The target is a Rieske domain-containing protein from Pseudomonadota, and the sequence used may be one domain of a longer chain. Rieske domains are known for holding an iron-sulfur cluster between two cysteines and two histidines. The binder is a nanobody, a single antibody domain that recognises its target mainly through three loops, CDR1, CDR2 and CDR3.

Target sequence: MMKVGEMSELSAEKPLRVSLGSEKILIFLVNGAPVATAARCPHAHGPLHQGELCGTVLTCPWHGWSFDLVTGECEEDPDLLLQRYDVKVDGNDILVSQVPA

Starting binder sequence: EVQLVESGGGLVQPGGSLRLSCAASGSISSDVDMAWYRQAPGKGRELVAGISSRGLPMYADSVKGRFTISRDNAKNTLYLQMNSLRPEDTAVYYCAFFVYDDLTNEVDDYWGQGTLVTVSS

Here is the predicted structure of the unmutated complex.
């Protein structure tokens, strides 16, 4: 796992946009815990950092597709999953696995 | 550093047409998504149209069939052809470039300064 950010930087209003190695990812605050996801919507590359998070559900701004951040499941297509990464918190450090969950 | 400059806005009557352009200066990655947003007075900024790095367009429902987004990667330029304009299309239009390439330390959104479109009889 590698450090990508800090818990003190994380808010409920918008995700952190961070690097995981050579890749860009997002860290959302969901029910008090960090959740790490891909930066682009898996269907059509929409910019998820511009999406709207309501409860646990993130809605992509481009096609309006919705993903549950706890499960990765897409409302519009049950076979489409949002890529997530394993997250660990160590004090104020947010650590993310480079191996997809 | 990338700088985005919009042009093509103006005053037009309902049913008229405008073509917006957004030119990028500096070096940009080929892995860039581009979009047009707009902000009417007293309202939040809203997405109008986007076009992915693969050239796949998307449109807000309010503009489908009237607006066409396109990009010219050789010129690093984004376009919006706006037809059948309505008074509710009146807004400042902004272009945005979303860079995802691993050579930047963070995903940085680039935004233009905006170009005013006024649709009024």

Both chains are numbered sequentially from their first residue, not by an antibody scheme. The site combined two kinds of surface. One was polar and positively charged: Arg17, Val18 and Ser19 on one strand, Lys24, Ile25 and Leu26 on another, and Arg40 in a loop beside Ala39. The other was flatter and richer in rings: loop residues Ala44, His45, Pro47, Pro61, Trp62 and His63, with His49 and Gln50 on a short helix.

Structures and outcomes alike were computed, not measured: the binding effects are plausible, but they are only predictions.

## Mutant 1: Y100W and V107N

Two CDR3 replacements, Y100W and V107N, were made in the starting design. Predicted binding was stronger, so both were carried forward. The start had no dependable modelled pose, so its contacts could not be read. In the mutant, Trp100 lay against the target's Ala39, Arg40 and Pro47, while Asn107 only grazed Arg17. The broad tryptophan ring probably helped, but the pair was not separated.

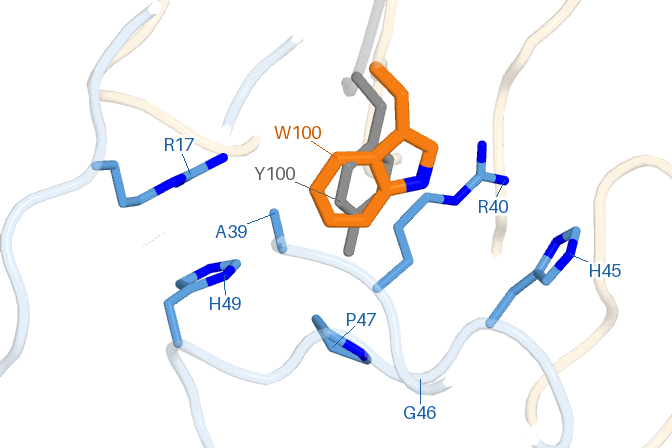
Y100W in close-up, with the old side chain gray, the new one orange and target residues including Arg17, Ala39, Arg40 and Pro47 blue. Each close-up shows one of several predicted models, with close polar atoms joined by dashes; a bond that most other predictions lack is treated as absent in the text.

## Mutant 2: M34W and F98Y

Next came M34W in CDR1 and F98Y in CDR3. The result was weaker predicted binding, and the running best was kept. There, Met34 had made only marginal contact with the target's Trp62, while Phe98 sat against Pro47 and Gln50. The mutant had no reliable pose, so its new contacts are unknown. Tyrosine's added hydroxyl may have suited the Pro47 surface less well, though M34W could equally be responsible.

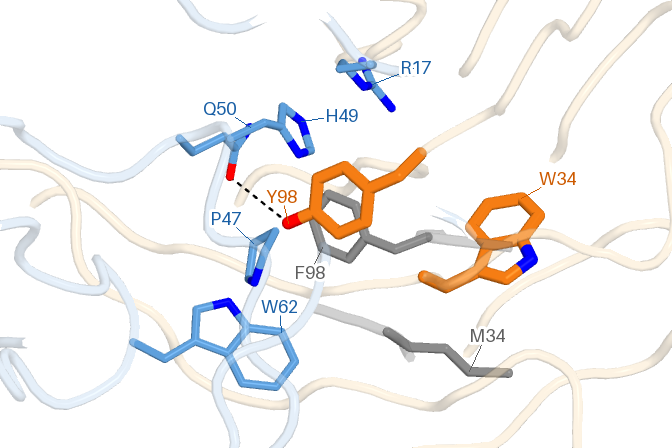
F98Y and M34W, shown with target residues Pro47, His49, Gln50 and Trp62.

## Mutant 3: S52I and D108K

This mutant combined S52I in CDR2 with D108K in CDR3. Its predicted binding was stronger, and it became the running best. Ser52 had touched only His45 of the target; Ile52 reached Arg40, His45 and Trp62, as might be expected of a larger, greasier side chain. Lys108 formed a backbone hydrogen bond to Arg17. The whole pose shifted too: Asp31 gained a salt bridge with Lys24, and Trp100 exchanged Arg40 and Pro47 for Arg17. The gain therefore belongs to the pair.

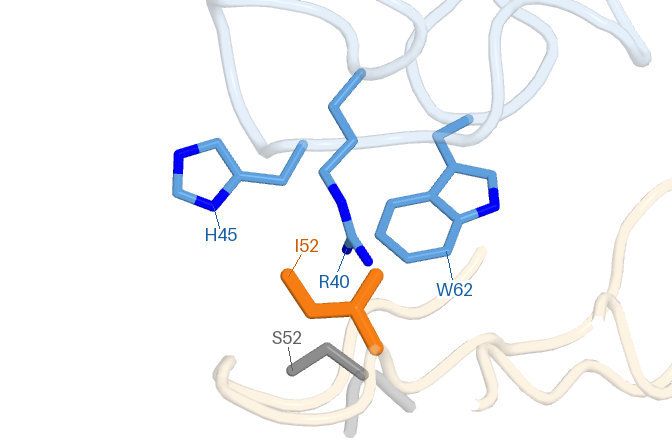
S52I, with the old binder laid onto the new pose and target residues Arg40, His45 and Trp62 drawn.

## Mutant 4: F98W and N107L

Both replacements, F98W and N107L, fell in CDR3. Predicted binding was far weaker, and neither was kept. In the running best, Phe98 lay against the target's Pro47, His49 and Gln50. Asn107 used its side chain to hydrogen-bond to the backbone of Arg17 and to Ser19. Leucine cannot make such side-chain hydrogen bonds, which may explain part of the loss; the bulkier tryptophan may explain the rest. No trustworthy pose emerged to settle it.

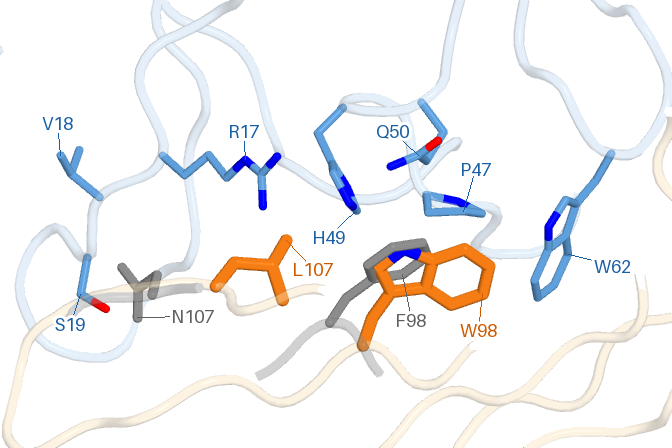
F98W and N107L, with target residues Arg17, Ser19, Pro47, His49 and Gln50 among those drawn.

## Mutant 5: D33N and D109N

Here two aspartates became asparagines, D33N in CDR1 and D109N in CDR3. Much weaker predicted binding followed, leaving the running best in place. Asp33 had formed a salt bridge with the target's Arg40. Asp109 had formed another with Arg17, plus hydrogen bonds to His49 and Gln50. Asparagine is nearly the same size but uncharged, so lost charge pairing is the likely reason. The mutant's pose was unreliable, and the two positions were not tested apart.

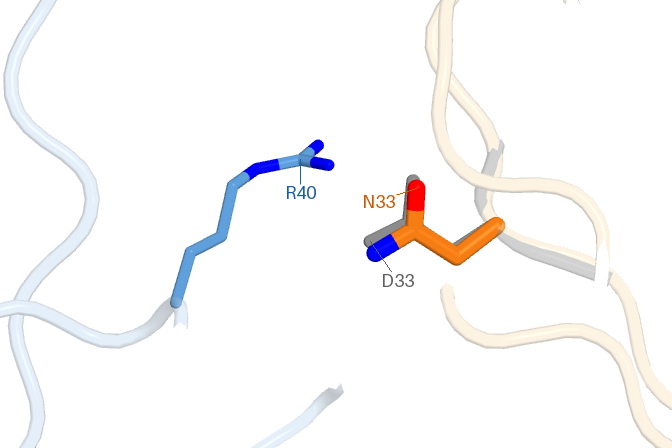
D33N, with the variant laid onto the earlier design's pose beside the target's Arg40.

## Mutant 6: L56I and M58N

Two CDR2 residues were changed, L56I and M58N. Predicted binding was about the same, so the running best stood. Leu56 had no lasting contact, and Ile56 just brushed the target's His45. Met58 had rested against Trp62 and His63; Asn58 kept Trp62 and hydrogen-bonded to His63. Tyr37 and Tyr59 also gained hydrogen bonds, while Ile52 lost Trp62. Gained polar contacts and lost hydrophobic ones may roughly have cancelled out.

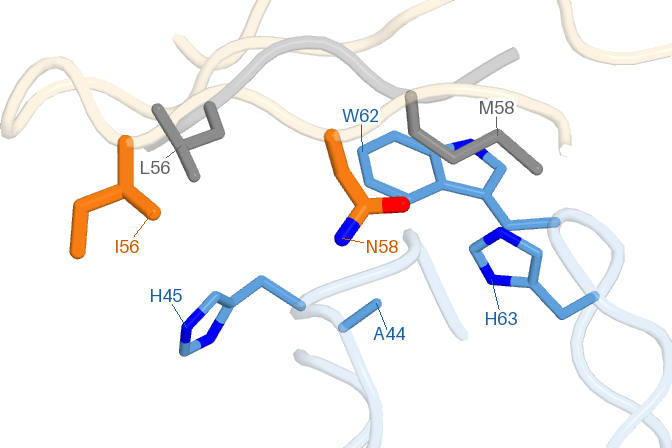
M58N and L56I, near target residues Ala44, His45, Trp62 and His63.

## Mutant 7: W100G and N105T

W100G and N105T were introduced together in CDR3. Predicted binding was far weaker, and both were dropped. Trp100 had covered the target's Arg17, Lys24 and Ala39, and the Asn105 side chain had hydrogen-bonded to the backbone of Ser19. Glycine has no side chain with which to replace the tryptophan's surface, a probable cause, although N105T may have contributed. The model could not place this mutant with confidence.

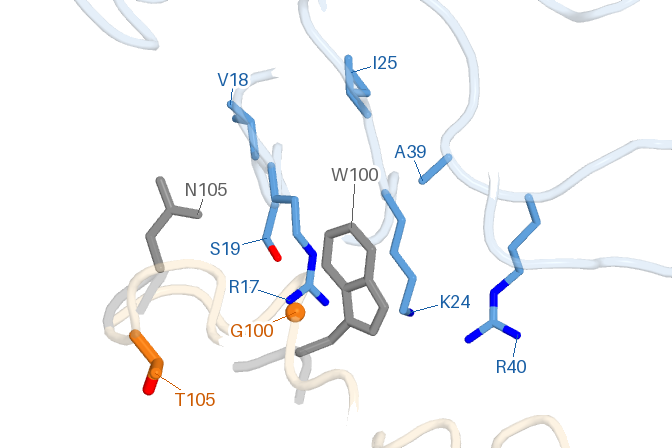
W100G and N105T, with the variant laid onto the earlier design's pose and target residues Arg17, Ser19, Lys24 and Ala39 among those drawn.

## Mutant 8: N107I and K108D

The neighbouring CDR3 replacements N107I and K108D were tried next. They brought far weaker predicted binding and were not adopted. Asn107 had held Arg17 and Ser19 of the target through side-chain hydrogen bonds, which isoleucine cannot form. Lys108 had contributed a backbone hydrogen bond to Arg17. Losing the polar side chain at 107 is a reasonable suspect, but the pair was changed together and its pose was not dependable.

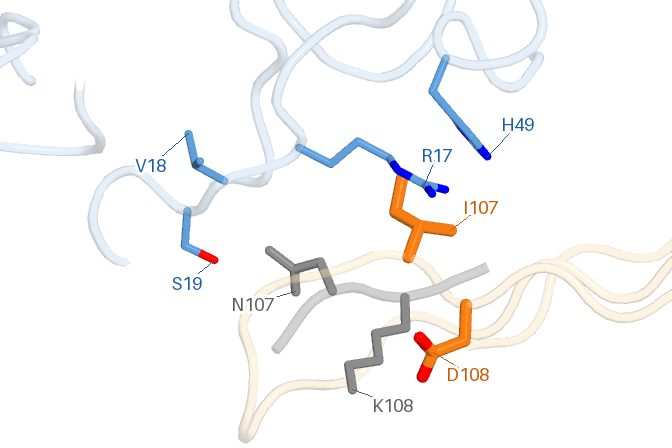
N107I and K108D, with target residues Arg17, Val18, Ser19 and His49.

## Mutant 9: F98M

A single CDR3 replacement, F98M, was made. Predicted binding was stronger, and Met98 entered the running best. Phe98 had lain against the target's Pro47, His49 and Gln50; Met98 kept the first two. Around it, Tyr37 gained hydrogen bonds to Gln50 and Trp62, and Tyr59 gained a backbone hydrogen bond to His63, while Ile52 lost Trp62. Methionine is hydrophobic but has no ring, which may have let it keep the greasy contact while its neighbours settled better.

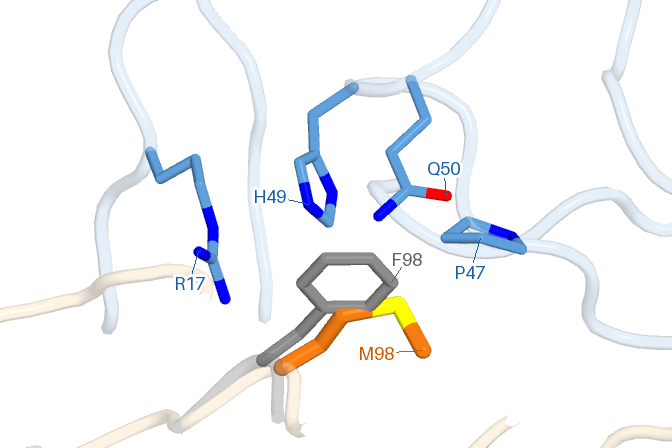
F98M, with target residues Arg17, Pro47, His49 and Gln50.

## Mutant 10: N107W

N107W, again in CDR3, was tested alone. Predicted binding was far weaker, and Asn107 stayed. Its side chain had hydrogen-bonded to the backbone of the target's Arg17 and to Ser19, while also resting against Arg17. Tryptophan is much larger and mostly hydrophobic, so it probably could not fill the same small, polar role. No confident pose showed where it went.

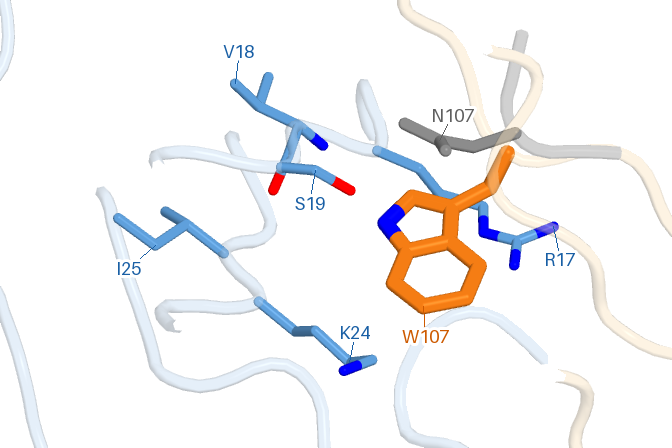
N107W, with the variant laid onto the earlier design's pose and target residues Arg17, Val18, Ser19, Lys24 and Ile25.

## Mutant 11: D31S

In CDR1, D31S was the only replacement. Predicted binding was weaker, and the running best was retained. Asp31 had formed a salt bridge with the target's Lys24, whereas Ser31 made no lasting contact. Asp102 picked up a salt bridge with the same lysine, but Tyr59 lost its backbone hydrogen bond to His63. Serine has no charge to offer Lys24, and the substitute from Asp102 apparently did not make up the difference.

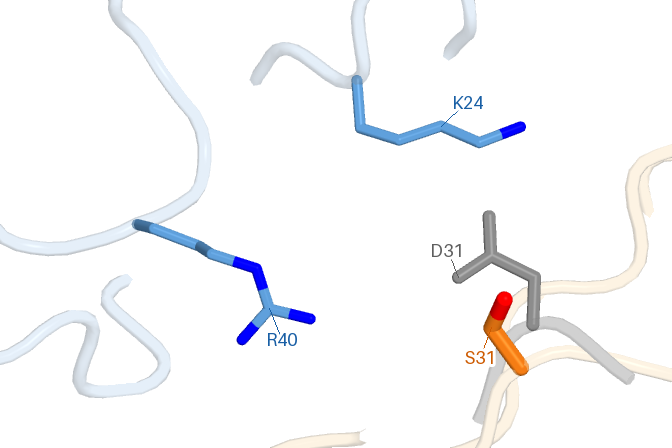
D31S, near target residues Lys24 and Arg40.

## Mutant 12: M58V

M58V changed one CDR2 residue. The mutant showed stronger predicted binding and became the running best. Met58 had touched the target's Ala44 and Trp62; Val58 kept only Trp62, but the binder's framework residue Tyr37 now rested against that tryptophan as well. Valine is smaller and still hydrophobic, so it may have made room for Tyr37 to share the ring.

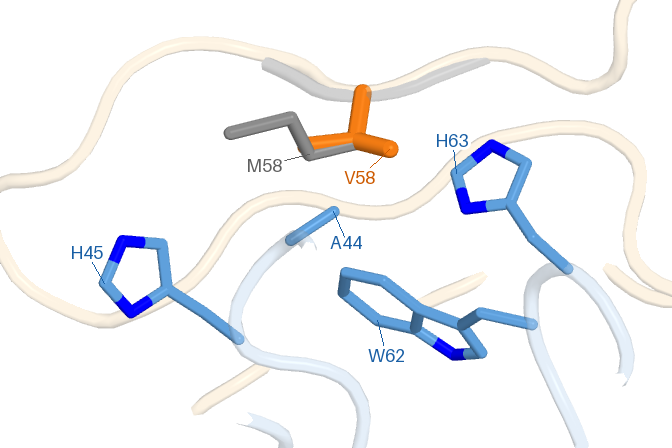
M58V, with target residues Ala44, His45, Trp62 and His63.

## Mutant 13: G50R

G50R placed a large charged residue at the start of CDR2. Predicted binding was far weaker, and the replacement was rejected. Gly50 had come only marginally close to the target's Trp62. Arginine is long and positively charged, so crowding is the likeliest problem, though the mutant had no reliable pose to confirm it.

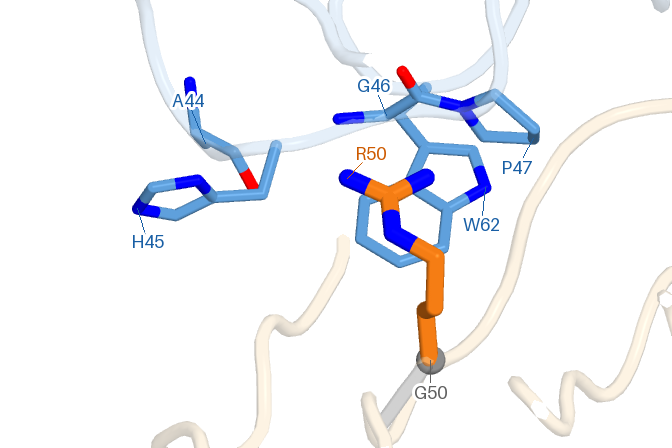
G50R, with the variant laid onto the earlier design's pose and target residues Ala44, His45, Gly46, Pro47 and Trp62.

## Mutant 14: E106D

E106D shortened an acidic CDR3 side chain. Predicted binding was essentially unchanged, so the running best remained. Neither Glu106 nor Asp106 held any lasting contact with the target. Ile52 regained Trp62, with no visible benefit. A change that keeps the charge at a position away from the interface would be expected to matter little.

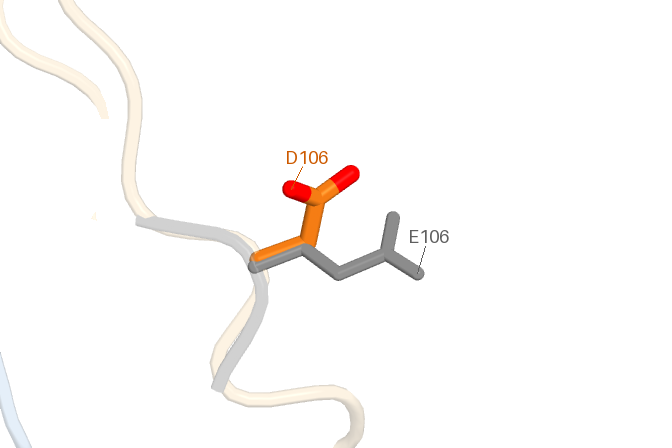
E106D, with no target residue close enough to be drawn.

## Mutant 15: N107I

N107I was now made by itself. Predicted binding was far weaker, and Asn107 was kept. This time the pose was readable. Ile107 retained contact with the target's Arg17 through a backbone hydrogen bond and its side chain, and added His49. However, the asparagine's side-chain hydrogen bond to the Arg17 backbone was gone, as were backbone hydrogen bonds from Val99 and Lys108 and the Asp109 salt bridge, all to Arg17. Loss of the polar side chain probably loosened this cluster.

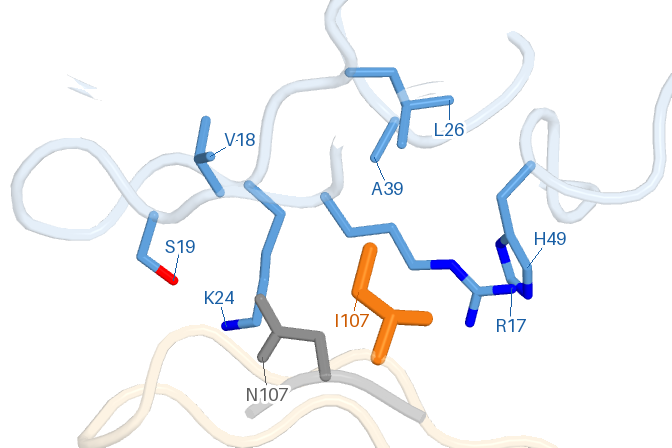
N107I, with target residues Arg17, Val18, Ser19, Ala39 and His49 among those drawn.

## Mutant 16: V58Y and M98Q

V58Y in CDR2 was paired with M98Q in CDR3. Predicted binding was far weaker, and neither was carried forward. Tyr58 actually touched more of the target than Val58 had, adding Ala44 and His63 to Trp62. Gln98 kept Pro47 and His49 but lost Gln50. Tyr37, Tyr59 and Lys108 each lost a contact. Polar glutamine may suit the Pro47 surface poorly, but the replacements were not separated.

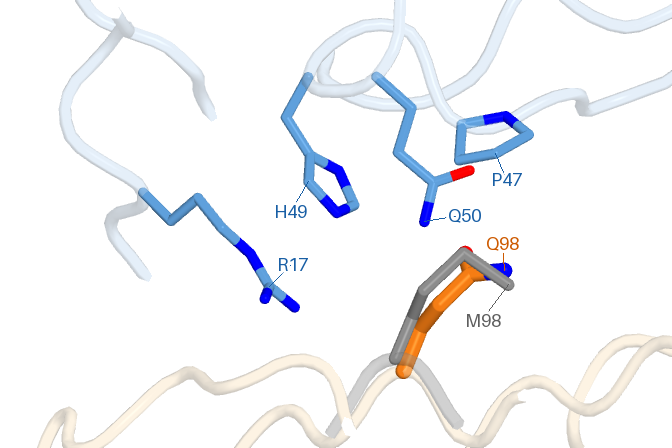
M98Q, with target residues Arg17, Pro47, His49 and Gln50.

## Mutant 17: L56I and P57I

L56I and P57I altered adjacent CDR2 residues. Predicted binding was weaker, and the running best held. Ile56 gained contact with the target's His45; position 57 touched nothing before or after. Elsewhere, Ile52 exchanged Arg40 for Trp62, Met98 lost Gln50, and Lys108 lost its backbone hydrogen bond to Arg17. Replacing proline may have altered the loop's shape, but the contacts do not prove it.

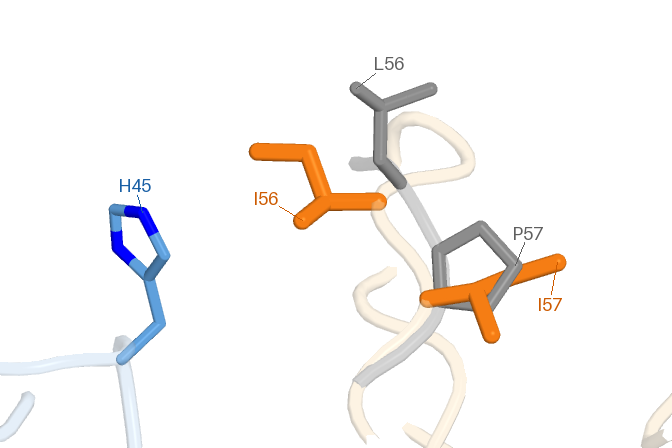
L56I and P57I, near the target's His45.

## Mutant 18: V58L and A96P

V58L in CDR2 accompanied A96P in CDR3. Far weaker predicted binding resulted, and both were discarded. Val58 had rested against the target's Trp62, while Ala96 had no lasting contact. Proline restricts the backbone, so A96P might have disturbed CDR3, but without a dependable pose neither replacement can be singled out.

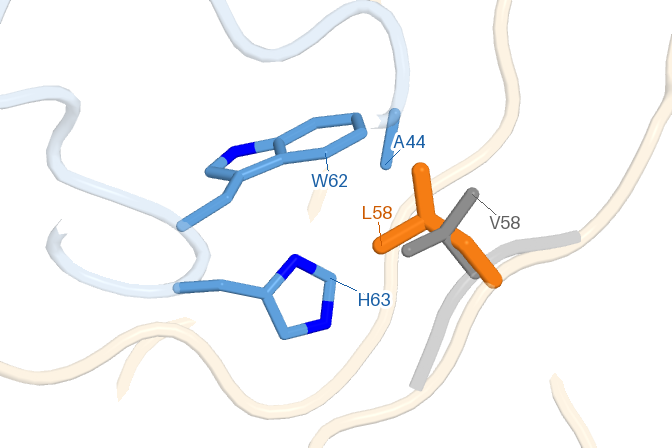
V58L, with the variant laid onto the earlier design's pose and target residues Ala44, Trp62 and His63.

## Mutant 19: P57I

P57I was then made alone. Predicted binding was weaker, so Pro57 stayed. Again, residue 57 touched no part of the target in either design. Ile52 gained Trp62 and Leu56 gained His45, yet Asn105 lost its hydrogen bond to the Ser19 backbone and Lys108 its backbone hydrogen bond to Arg17. The cost probably came indirectly, through the loop, but the contacts do not show how.

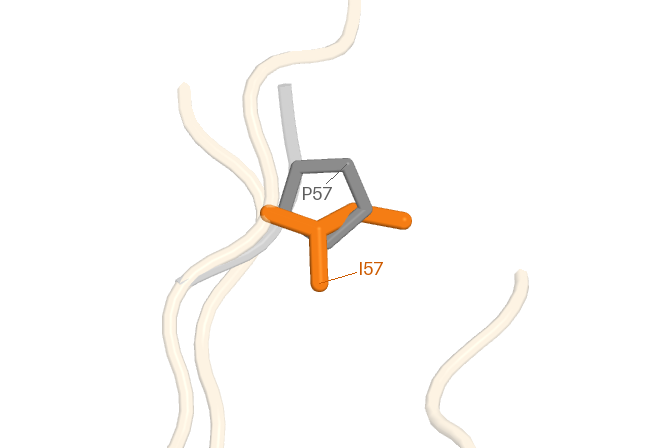
P57I, with no target residue close enough to be drawn.

## The final design

The last running best was the design reached with M58V. It carried Y100W, V107N, S52I, D108K, F98M and M58V, and its predicted binding was far stronger than that of the start, with a confidently modelled interface.

Final binder sequence: EVQLVESGGGLVQPGGSLRLSCAASGSISSDVDMAWYRQAPGKGRELVAGIISRGLPVYADSVKGRFTISRDNAKNTLYLQMNSLRPEDTAVYYCAFMVWDDLTNENKDYWGQGTLVTVSS

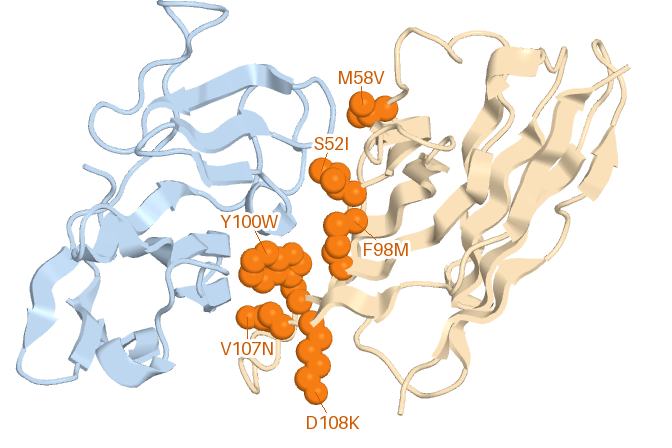
The whole final complex, with the target pale blue, the binder pale orange and the side chains that differ from the start as orange spheres.

## What this target wants from a binder

The predictions favor acidic side chains facing the target's basic residues. Asp31 paired with Lys24, Asp33 with Arg40 and Asp109 with Arg17. Removing the charge at 31 alone weakened predicted binding; positions 33 and 109 were tested only together, with a larger loss.

Position 107 wants a small polar side chain that can hydrogen-bond to the strand at Arg17. Leucine, isoleucine and tryptophan all went with far weaker predicted binding, the last two even when tested alone.

Over Pro47, His49 and Gln50, position 98 favored methionine over phenylalanine. Tyrosine, tryptophan and glutamine fared badly there, but always alongside another replacement. Position 100 appears to want a broad aromatic, and position 52 a hydrophobic residue, though neither was isolated. Near Trp62, valine at 58 was favored over methionine, while larger choices were tried only in pairs.

What to avoid is bulk and charge at Gly50, and replacement of Pro57, which mattered despite touching nothing. Position 106 tolerated a shorter acid. More contacts did not always mean stronger predicted binding, so a replacement is best judged by what it does to its neighbours as well as by what it touches.